Side-chain preferences at a helical site on BLOC-1 subunit 5

A methionine sits beside a pair of tyrosines on one helix of the target, subunit 5 of biogenesis of lysosome-related organelles complex 1 from Elysia. This greasy patch, its charged neighbours and a largely polar second helix form the site for an 89-residue minibinder. All structures and binding effects described here come from computation, not experiment.

Target sequence: MIKSLVAAYLLIECKMSHKAENFVIQDYTFEEFQKRLGDLREVAKTILEKIANSDNLPSTKEENYTSCVQNLTDRINLLNEFASHLDKQRKELREKSKDTDDDEKKIEVMEAKSKLKTVEDFLDIIEAERKREDFYRKKATEKYMENYLEITKGKGSDSS

Starting binder: MSKKEKALKLLNKFEKELLKGIKKGGMSKKVKKEAKKKIKKLRKEIKKPNPSKKKLMDLFMDLVIFQMQHRMSKKVRKVYLKTLAEAVF

Backbone model:
């Protein structure tokens, strides 16, 4: 059960990472986002390896479920952080996209409008990804709670 | 002590440990207020004559997600799990 959930999680590619390679603006925040996303994917691979080699003891299962829920939470937090950064860029680009009577500035306005569309498209992708990640986090959390309750029920139902 | 009374006692212990973790972590008053609000909702459901298992699980889910969001310790998680087991069973 945990292996199937983690496998599905690890097979899910963040669409943002592929689209992020096409950003024209390279800044430290975008590079930091890519590094942190890569780090979270490496952690996910470590969790899968740990689960594959696990002894399936109740405490080991609890730690594995905790690790899954934490990794998904960290990914959602990262998506929220980058969405906030993009939202600031959207506001700036909306100001730069206002039409002008100055013919010399019209190229800058057209470039801002193009970048604005790209940023808005990325924000839509991030929202969709956040919903998908949240769905899987809720699924993993349900298993975490149900697994603990099942272990407790089997252990202590007759002793109380 | 009844199951309901035991669950409420454990919830009180969980609240204390959660708020200690928030203070130790230097977290904002907003985070503390959110924690208290989530626990208040859970306490209210536990106190009902016939608590909904589905509603309890949803409220406990919000609390484990909150704990992960704010990186609460294993000690806080252990008290949480005991509270969950007592409240649901």
């Amino acid at each position: 059960m945990i292996k199937s959930l983690v496998a599905a999680y690890l097979l899910i590619e963040c669409k943002m990472s592929h689209k992020a390679e096409n950003f024209v603006i390279q800044d430290y925040t975008f590079e930091e986002f890519q590094k942190r996303l890569g780090d979270l994917r490496e952690v996910a691979k470590t969790i899968l390896e740990k689960i594959a080699n696990s002894d399936n003891l109740p405490s080991t299962k609890e730690e594995n479920y905790t690790s899954c829920v934490q990794n998904l939470t960290d990914r959602i937090n990262l998506l929220n952080e980058f969405a906030s950064h993009l939202d600031k860029q959207r506001k700036e680009l909306r100001e730069k996209s206002k039409d002008t009577d100055d013919d010399e500035k019209k190229i800058e306005v057209m470039e801002a409008k193009s970048k604005l569309k790209t940023v808005e498209d990325f924000l839509d992708i991030i929202e969709a990804e956040r919903k998908r990640e949240d769905f899987y986090r809720k699924k993993a959390t349900e298993k975490y709670m149900e697994n603990y309750l099942e272990i407790t029920k089997g252990k202590g139902s007759d002793s109380s | 002590m009844s199951k309901k009374e035991k669950a409420l006692k454990l919830l009180n212990k969980f609240e204390k440990e959660l708020l200690k973790g928030i203070k130790k972590g230097g977290m904002s008053k907003k985070v503390k207020k959110e924690a208290k609000k989530k626990i208040k909702k859970l306490r209210k459901e536990i106190k009902k004559p016939n608590p909904s298992k589905k509603k309890l699980m949803d409220l406990f889910m919000d609390l484990v997600i909150f704990q992960m969001q704010h990186r609460m310790s294993k000690k806080v998680r252990k008290v949480y799990l005991k509270t969950l087991a007592e409240a649901v069973f």

The binder's third and fourth helices lie against the target's Arg137 to Lys153 stretch and also reach the helix running from Glu63 to Asn77. Each round edits the current lead, initially the starting binder, and is compared with it.

In the first round, changing methionine 61 to arginine is computed to tighten binding. The methionine, on the binder's third helix, rests against the target's Lys138, Thr141 and Glu142. Arginine keeps the first two contacts and forms a salt bridge with Glu142, which probably outweighs the nearby positive charge of Lys138. This design becomes the current lead.

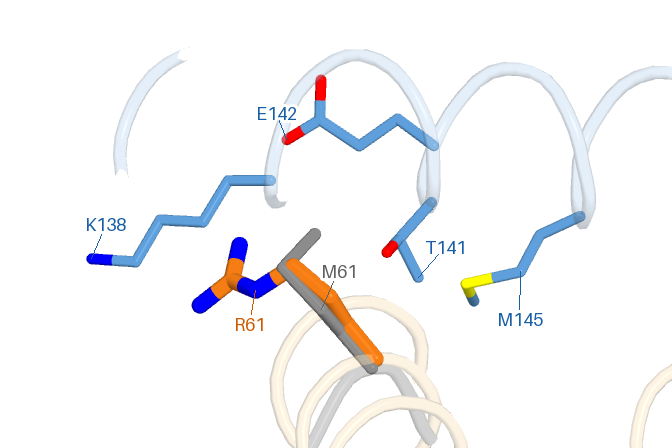
Methionine 61 to arginine, with the old side chain in gray, the new one in orange and the target's Lys138, Thr141, Glu142 and Met145 in blue. Each close-up shows one of several predicted models, with close polar atoms joined by dashes; the text counts only contacts that most of the models share.

Editing isoleucine 65 to glutamate together with leucine 84 to valine is predicted to compromise affinity severely. On the third helix, the glutamate gains a salt bridge to the target's Arg137 but approaches the similarly charged Asp134. On the fourth, leucine lies against the target's Met145 and Leu149, whereas the shorter valine only grazes Met145. Either edit could be responsible, and both are dropped.

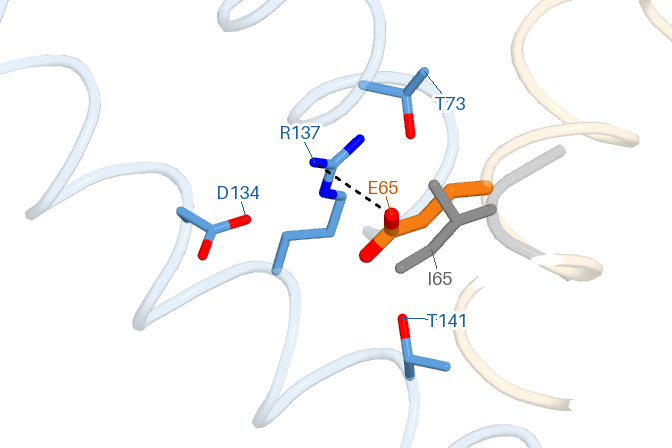
Isoleucine 65 to glutamate, near the target's Thr73, Asp134, Arg137 and Thr141.

Set against the current lead, asparagine 12 to aspartate gives about the same predicted binding. Neither side chain makes lasting contact with the target from this position on the first helix, and the edit is not kept.

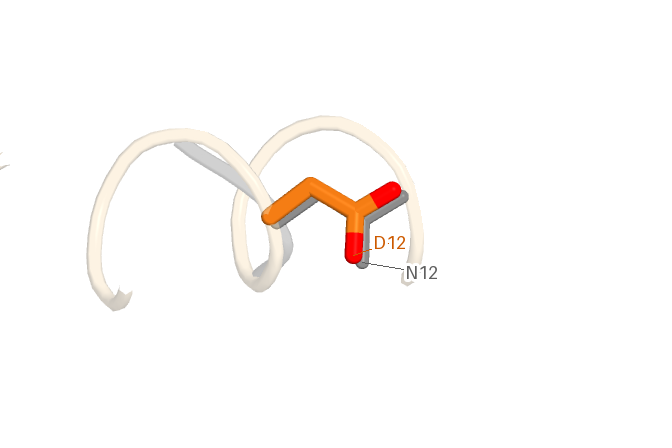
Asparagine 12 to aspartate, with no target residue close enough to draw.

For leucine 84 to valine combined with phenylalanine 89 to leucine, the computed result is much weaker binding. The new leucine at the binder's tail preserves contact with the target's Leu149, Thr152 and Lys153, but the valine hardly reaches Met145 and Leu149. As in the second round, the binder's Val88 also loses Leu149. Valine 84 is the common suspect, although it is never tested alone.

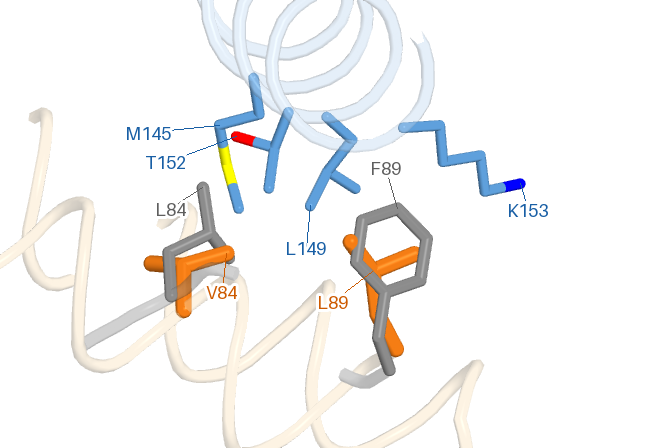
Phenylalanine 89 to leucine and leucine 84 to valine, near the target's Met145, Leu149, Thr152 and Lys153.

The edit of leucine 81 to proline is expected to cut affinity sharply. From the fourth helix, leucine nestles against the target's Tyr144 and Tyr148, while proline merely brushes Tyr148. The binder's Met68 also loses its backbone hydrogen bond to the target's Gln70. Lost nonpolar contact is a likely cause, perhaps compounded by proline's tendency to distort helices.

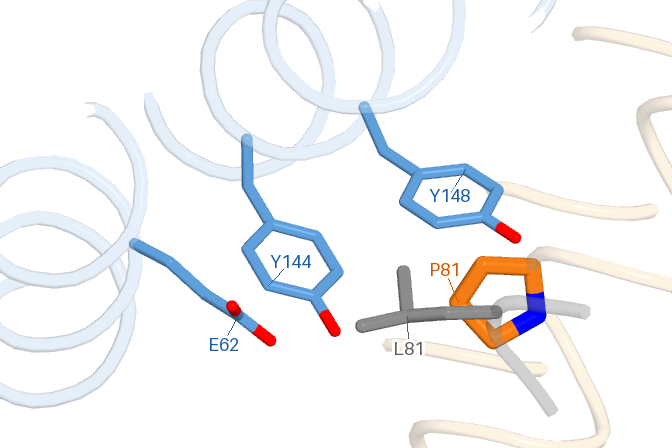
Leucine 81 to proline, near the target's Glu62, Tyr144 and Tyr148.

Relative to the current lead, isoleucine 65 to aspartate with glutamine 69 to tyrosine is modelled to bind far worse. On the third helix, aspartate only skims the target's Arg137, where isoleucine sits snugly. Tyrosine touches the target's Asn77 but gives up the glutamine's hydrogen bond. The two effects cannot be separated, and the pair is discarded.

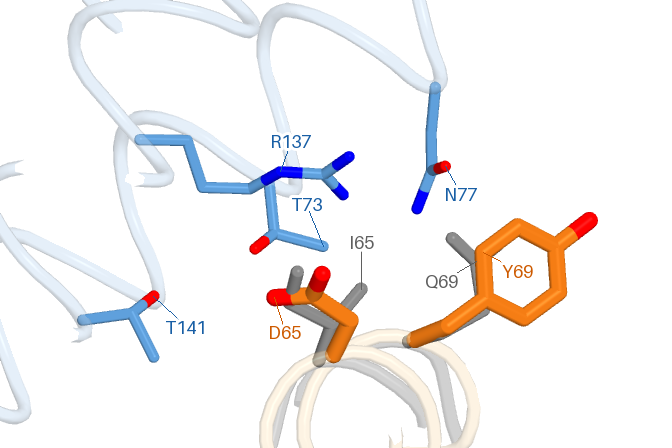
Glutamine 69 to tyrosine and isoleucine 65 to aspartate, near the target's Thr73, Asn77, Arg137 and Thr141.

With methionine 57 to phenylalanine and leucine 81 to isoleucine, computed binding is far weaker. The phenylalanine, on the third helix, retains the target's Met145 but trades Leu149 for Glu142. Isoleucine loses steady contact with both target tyrosines despite being leucine's isomer. Shape may therefore matter at position 81, though the accompanying edit prevents a firm attribution.

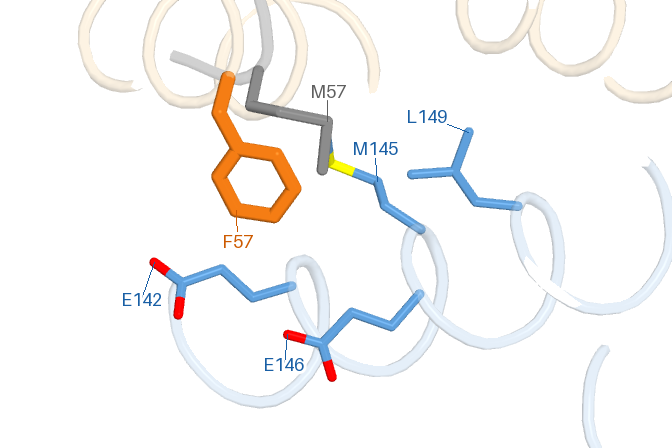
Methionine 57 to phenylalanine, near the target's Glu142, Met145, Glu146 and Leu149.

Changing lysine 74 to histidine is predicted to lower affinity. The lysine, early in the fourth helix, forms a salt bridge with the target's Glu63. Histidine is shorter and mostly uncharged, and holds no steady contact, so the missing bridge plausibly explains the decline. The lysine stays.

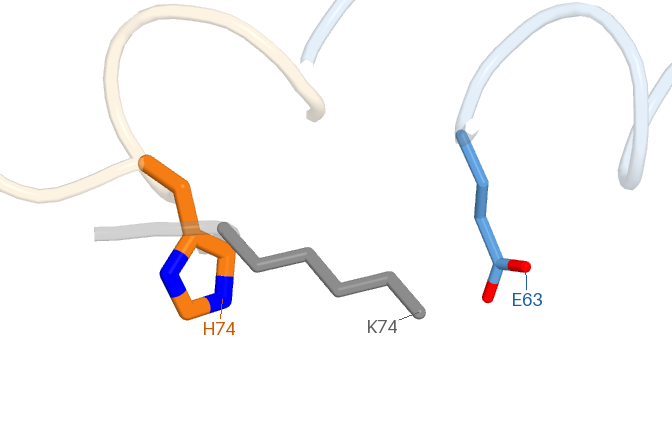
Lysine 74 to histidine, near the target's Glu63.

Compared with the current lead, lysine 82 to methionine is roughly equivalent in predicted binding. On the fourth helix, a glancing touch on the target's Tyr148 becomes fuller contact with Met145 and Tyr148. Losses elsewhere, including the hydrogen bond from the binder's Met68 to the target's Gln70, may cancel that gain. The edit is left behind.

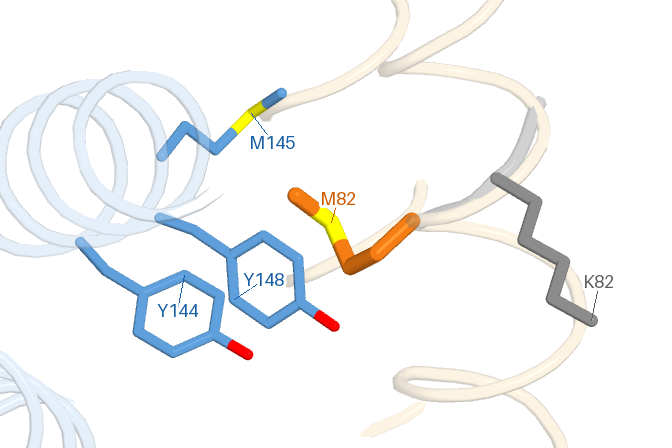
Lysine 82 to methionine, with the old binder laid onto the new pose, near the target's Tyr144, Met145 and Tyr148.

For glutamate 86 to alanine, the calculation gives tighter binding. Neither residue steadily touches the target, so contacts do not explain the result. Alanine might stabilise the fourth helix, but that is conjecture. The edit joins Arg61 in the current lead.

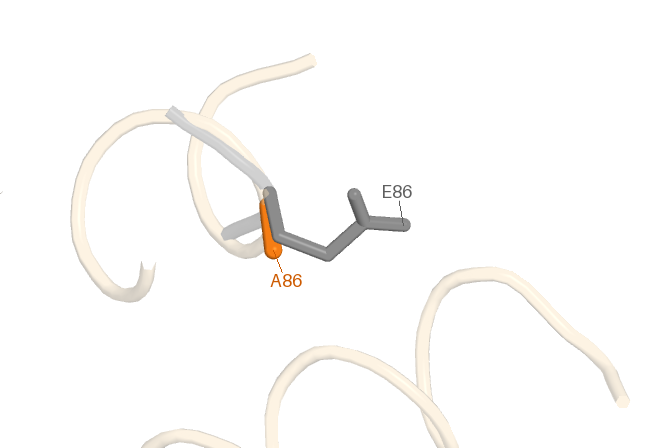
Glutamate 86 to alanine, with no target residue close enough to draw.

The edit of alanine 85 to methionine is expected to reduce affinity. In the current lead, this fourth-helix alanine fits against the target's Tyr148 and Thr152. Methionine keeps Tyr148 and exchanges Thr152 for Met145, while the binder's Met68 loses its hold on the target's Gln70. The bulkier side chain may be shifting the binder out of its seat.

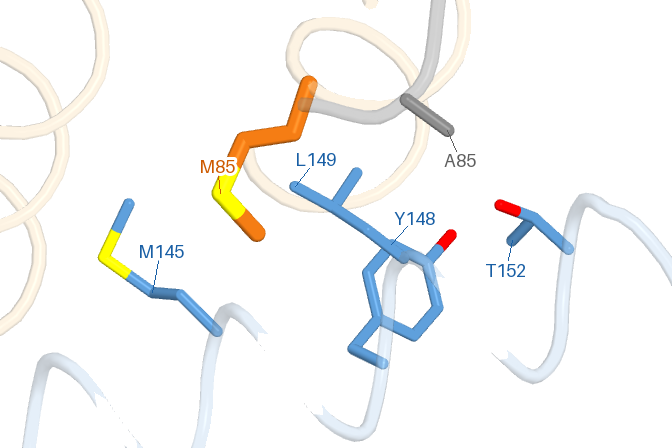
Alanine 85 to methionine, near the target's Met145, Tyr148, Leu149 and Thr152.

Measured against the current lead only in the model, methionine 68 to phenylalanine with alanine 85 to methionine binds worse. On the third helix, phenylalanine keeps the target's Thr66, Val69 and Gln70 and gains Tyr144, but loses Thr73 and the backbone hydrogen bond. Met85 now meets the target's Met145 and Leu149. Because it is unfavourable alone, the phenylalanine's contribution remains unclear. Neither edit is kept.

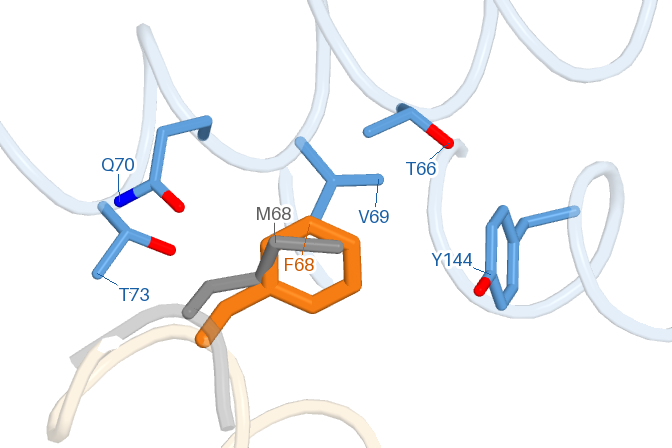
Methionine 68 to phenylalanine, near the target's Thr66, Val69, Gln70, Thr73 and Tyr144.

Changing leucine 81 to valine yields much weaker computed binding. Valine retains the target's Tyr148 but misses Tyr144, and the binder's Ala85 slips off Tyr148. Proline, isoleucine and valine all fail to engage both rings, suggesting that leucine's reach, with its branch farther from the backbone, is what suits this spot.

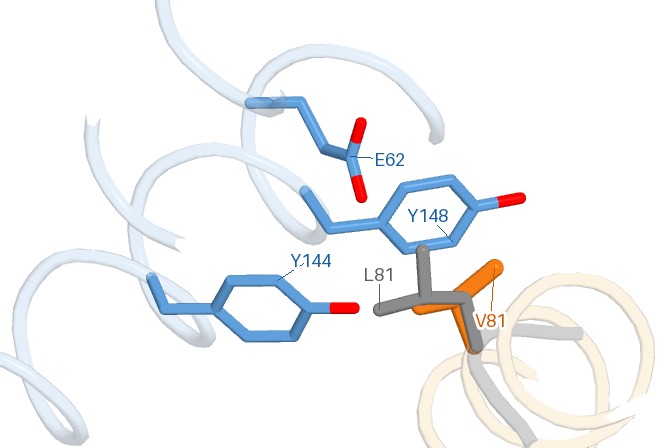
Leucine 81 to valine, near the target's Glu62, Tyr144 and Tyr148.

The edit of methionine 72 to lysine is predicted to leave affinity about unchanged. In the loop between the third and fourth helices, methionine has no steady partner and lysine just brushes the target's Gln70. The binder's Arg61 and Ile65 gain contacts while Val64 loses its own, and the current lead stands.

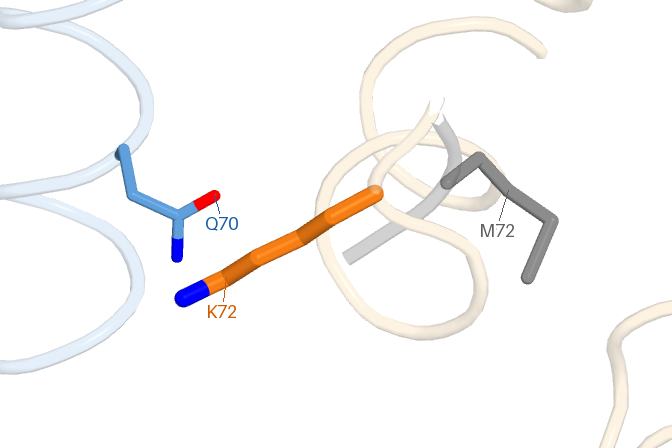
Methionine 72 to lysine, near the target's Gln70.

Against the current lead, valine 64 to phenylalanine with phenylalanine 89 to tyrosine is modelled to bind better. The third-helix valine touches the target's Thr141, Tyr144 and Met145. The larger ring gives up Met145 but reaches Thr66 and Val69, spanning both target helices. At the tail, tyrosine loses the target's Thr152, keeps Leu149 and Lys153, and hydrogen-bonds to the Leu149 backbone. Either change could supply the gain, and both are carried forward.

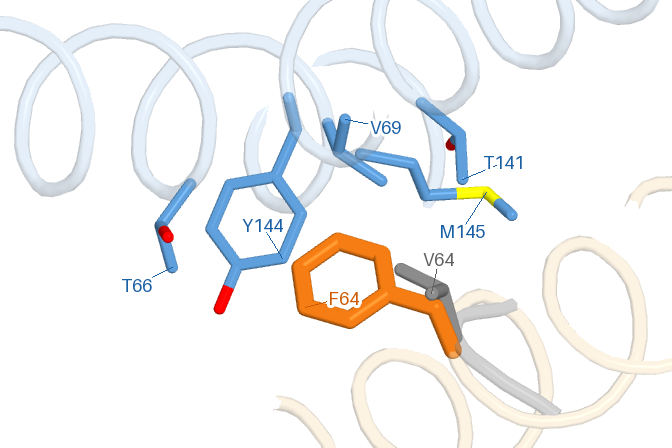
Valine 64 to phenylalanine, near the target's Thr66, Val69, Thr141, Tyr144 and Met145.

For phenylalanine 60 to tryptophan, computed binding falls steeply. Both rings only graze the target's Met145 from the third helix, so the local contact explains little. The extra bulk may disturb neighbouring residues: the binder's Phe64 loses the target's Thr66, Ala85 loses Tyr148, and Tyr89 loses its hydrogen bond.

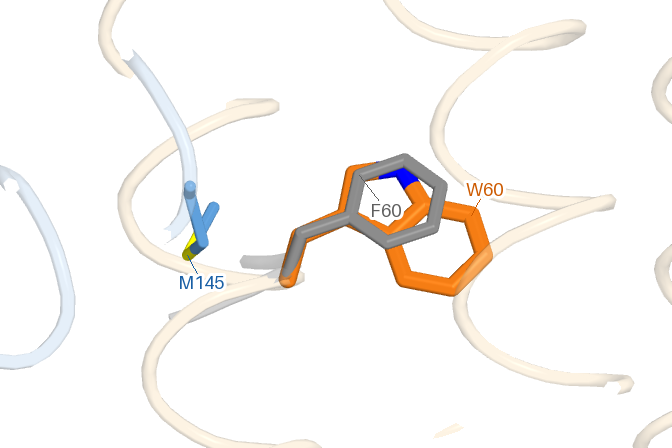
Phenylalanine 60 to tryptophan, near the target's Met145.

Changing valine 88 to tyrosine is expected to spare affinity. Both residues lean on the target's Leu149 from the end of the fourth helix. The larger ring finds no new partner and is not adopted.

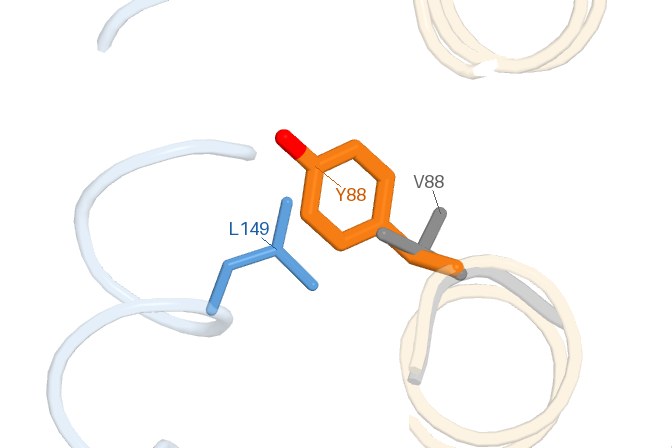
Valine 88 to tyrosine, near the target's Leu149.

The best design overall is the lead from the fifteenth round, carrying Arg61, Phe64, Ala86 and Tyr89. It is predicted to bind far better than the starting binder, with a confidently modelled interface.

Final binder: MSKKEKALKLLNKFEKELLKGIKKGGMSKKVKKEAKKKIKKLRKEIKKPNPSKKKLMDLFRDLFIFQMQHRMSKKVRKVYLKTLAAAVY

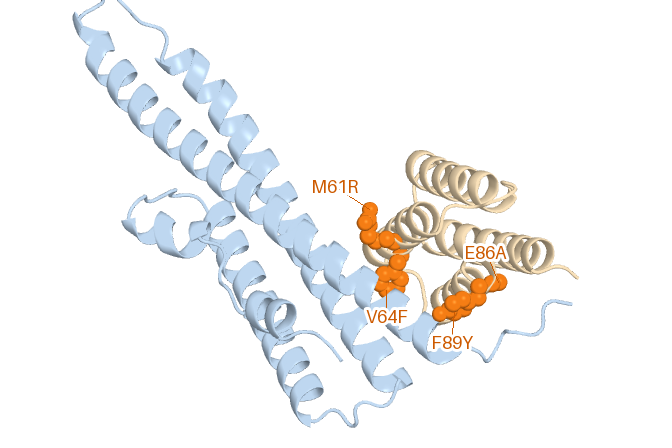
The final complex, with the target in pale blue, the binder in pale orange and side chains that differ from the start as orange spheres.

The predictions favour a closely fitted nonpolar centre. The binder's Leu81 should meet the target's Tyr144 and Tyr148, with a small alanine nearby at 85, while Met57, Leu84 and Val88 gather around the target's Leu149. Phenylalanine at 64 and tyrosine at 89 are favoured as a pair. At the edges, long positive side chains at binder positions 61 and 74 suit the target's Glu142 and Glu63. The best design also retains Ile65 against the target's Arg137, hydrogen bonds from Met68 and Gln69 to the target's Gln70 and Asn77, and a salt bridge from Arg71 to the target's Asp74.

The predictions argue against proline or valine at binder position 81, tryptophan at 60, methionine at 85 and histidine at 74. Isoleucine at 81, valine at 84 and acidic residues at 65 are also suspect, although they appear only in paired edits.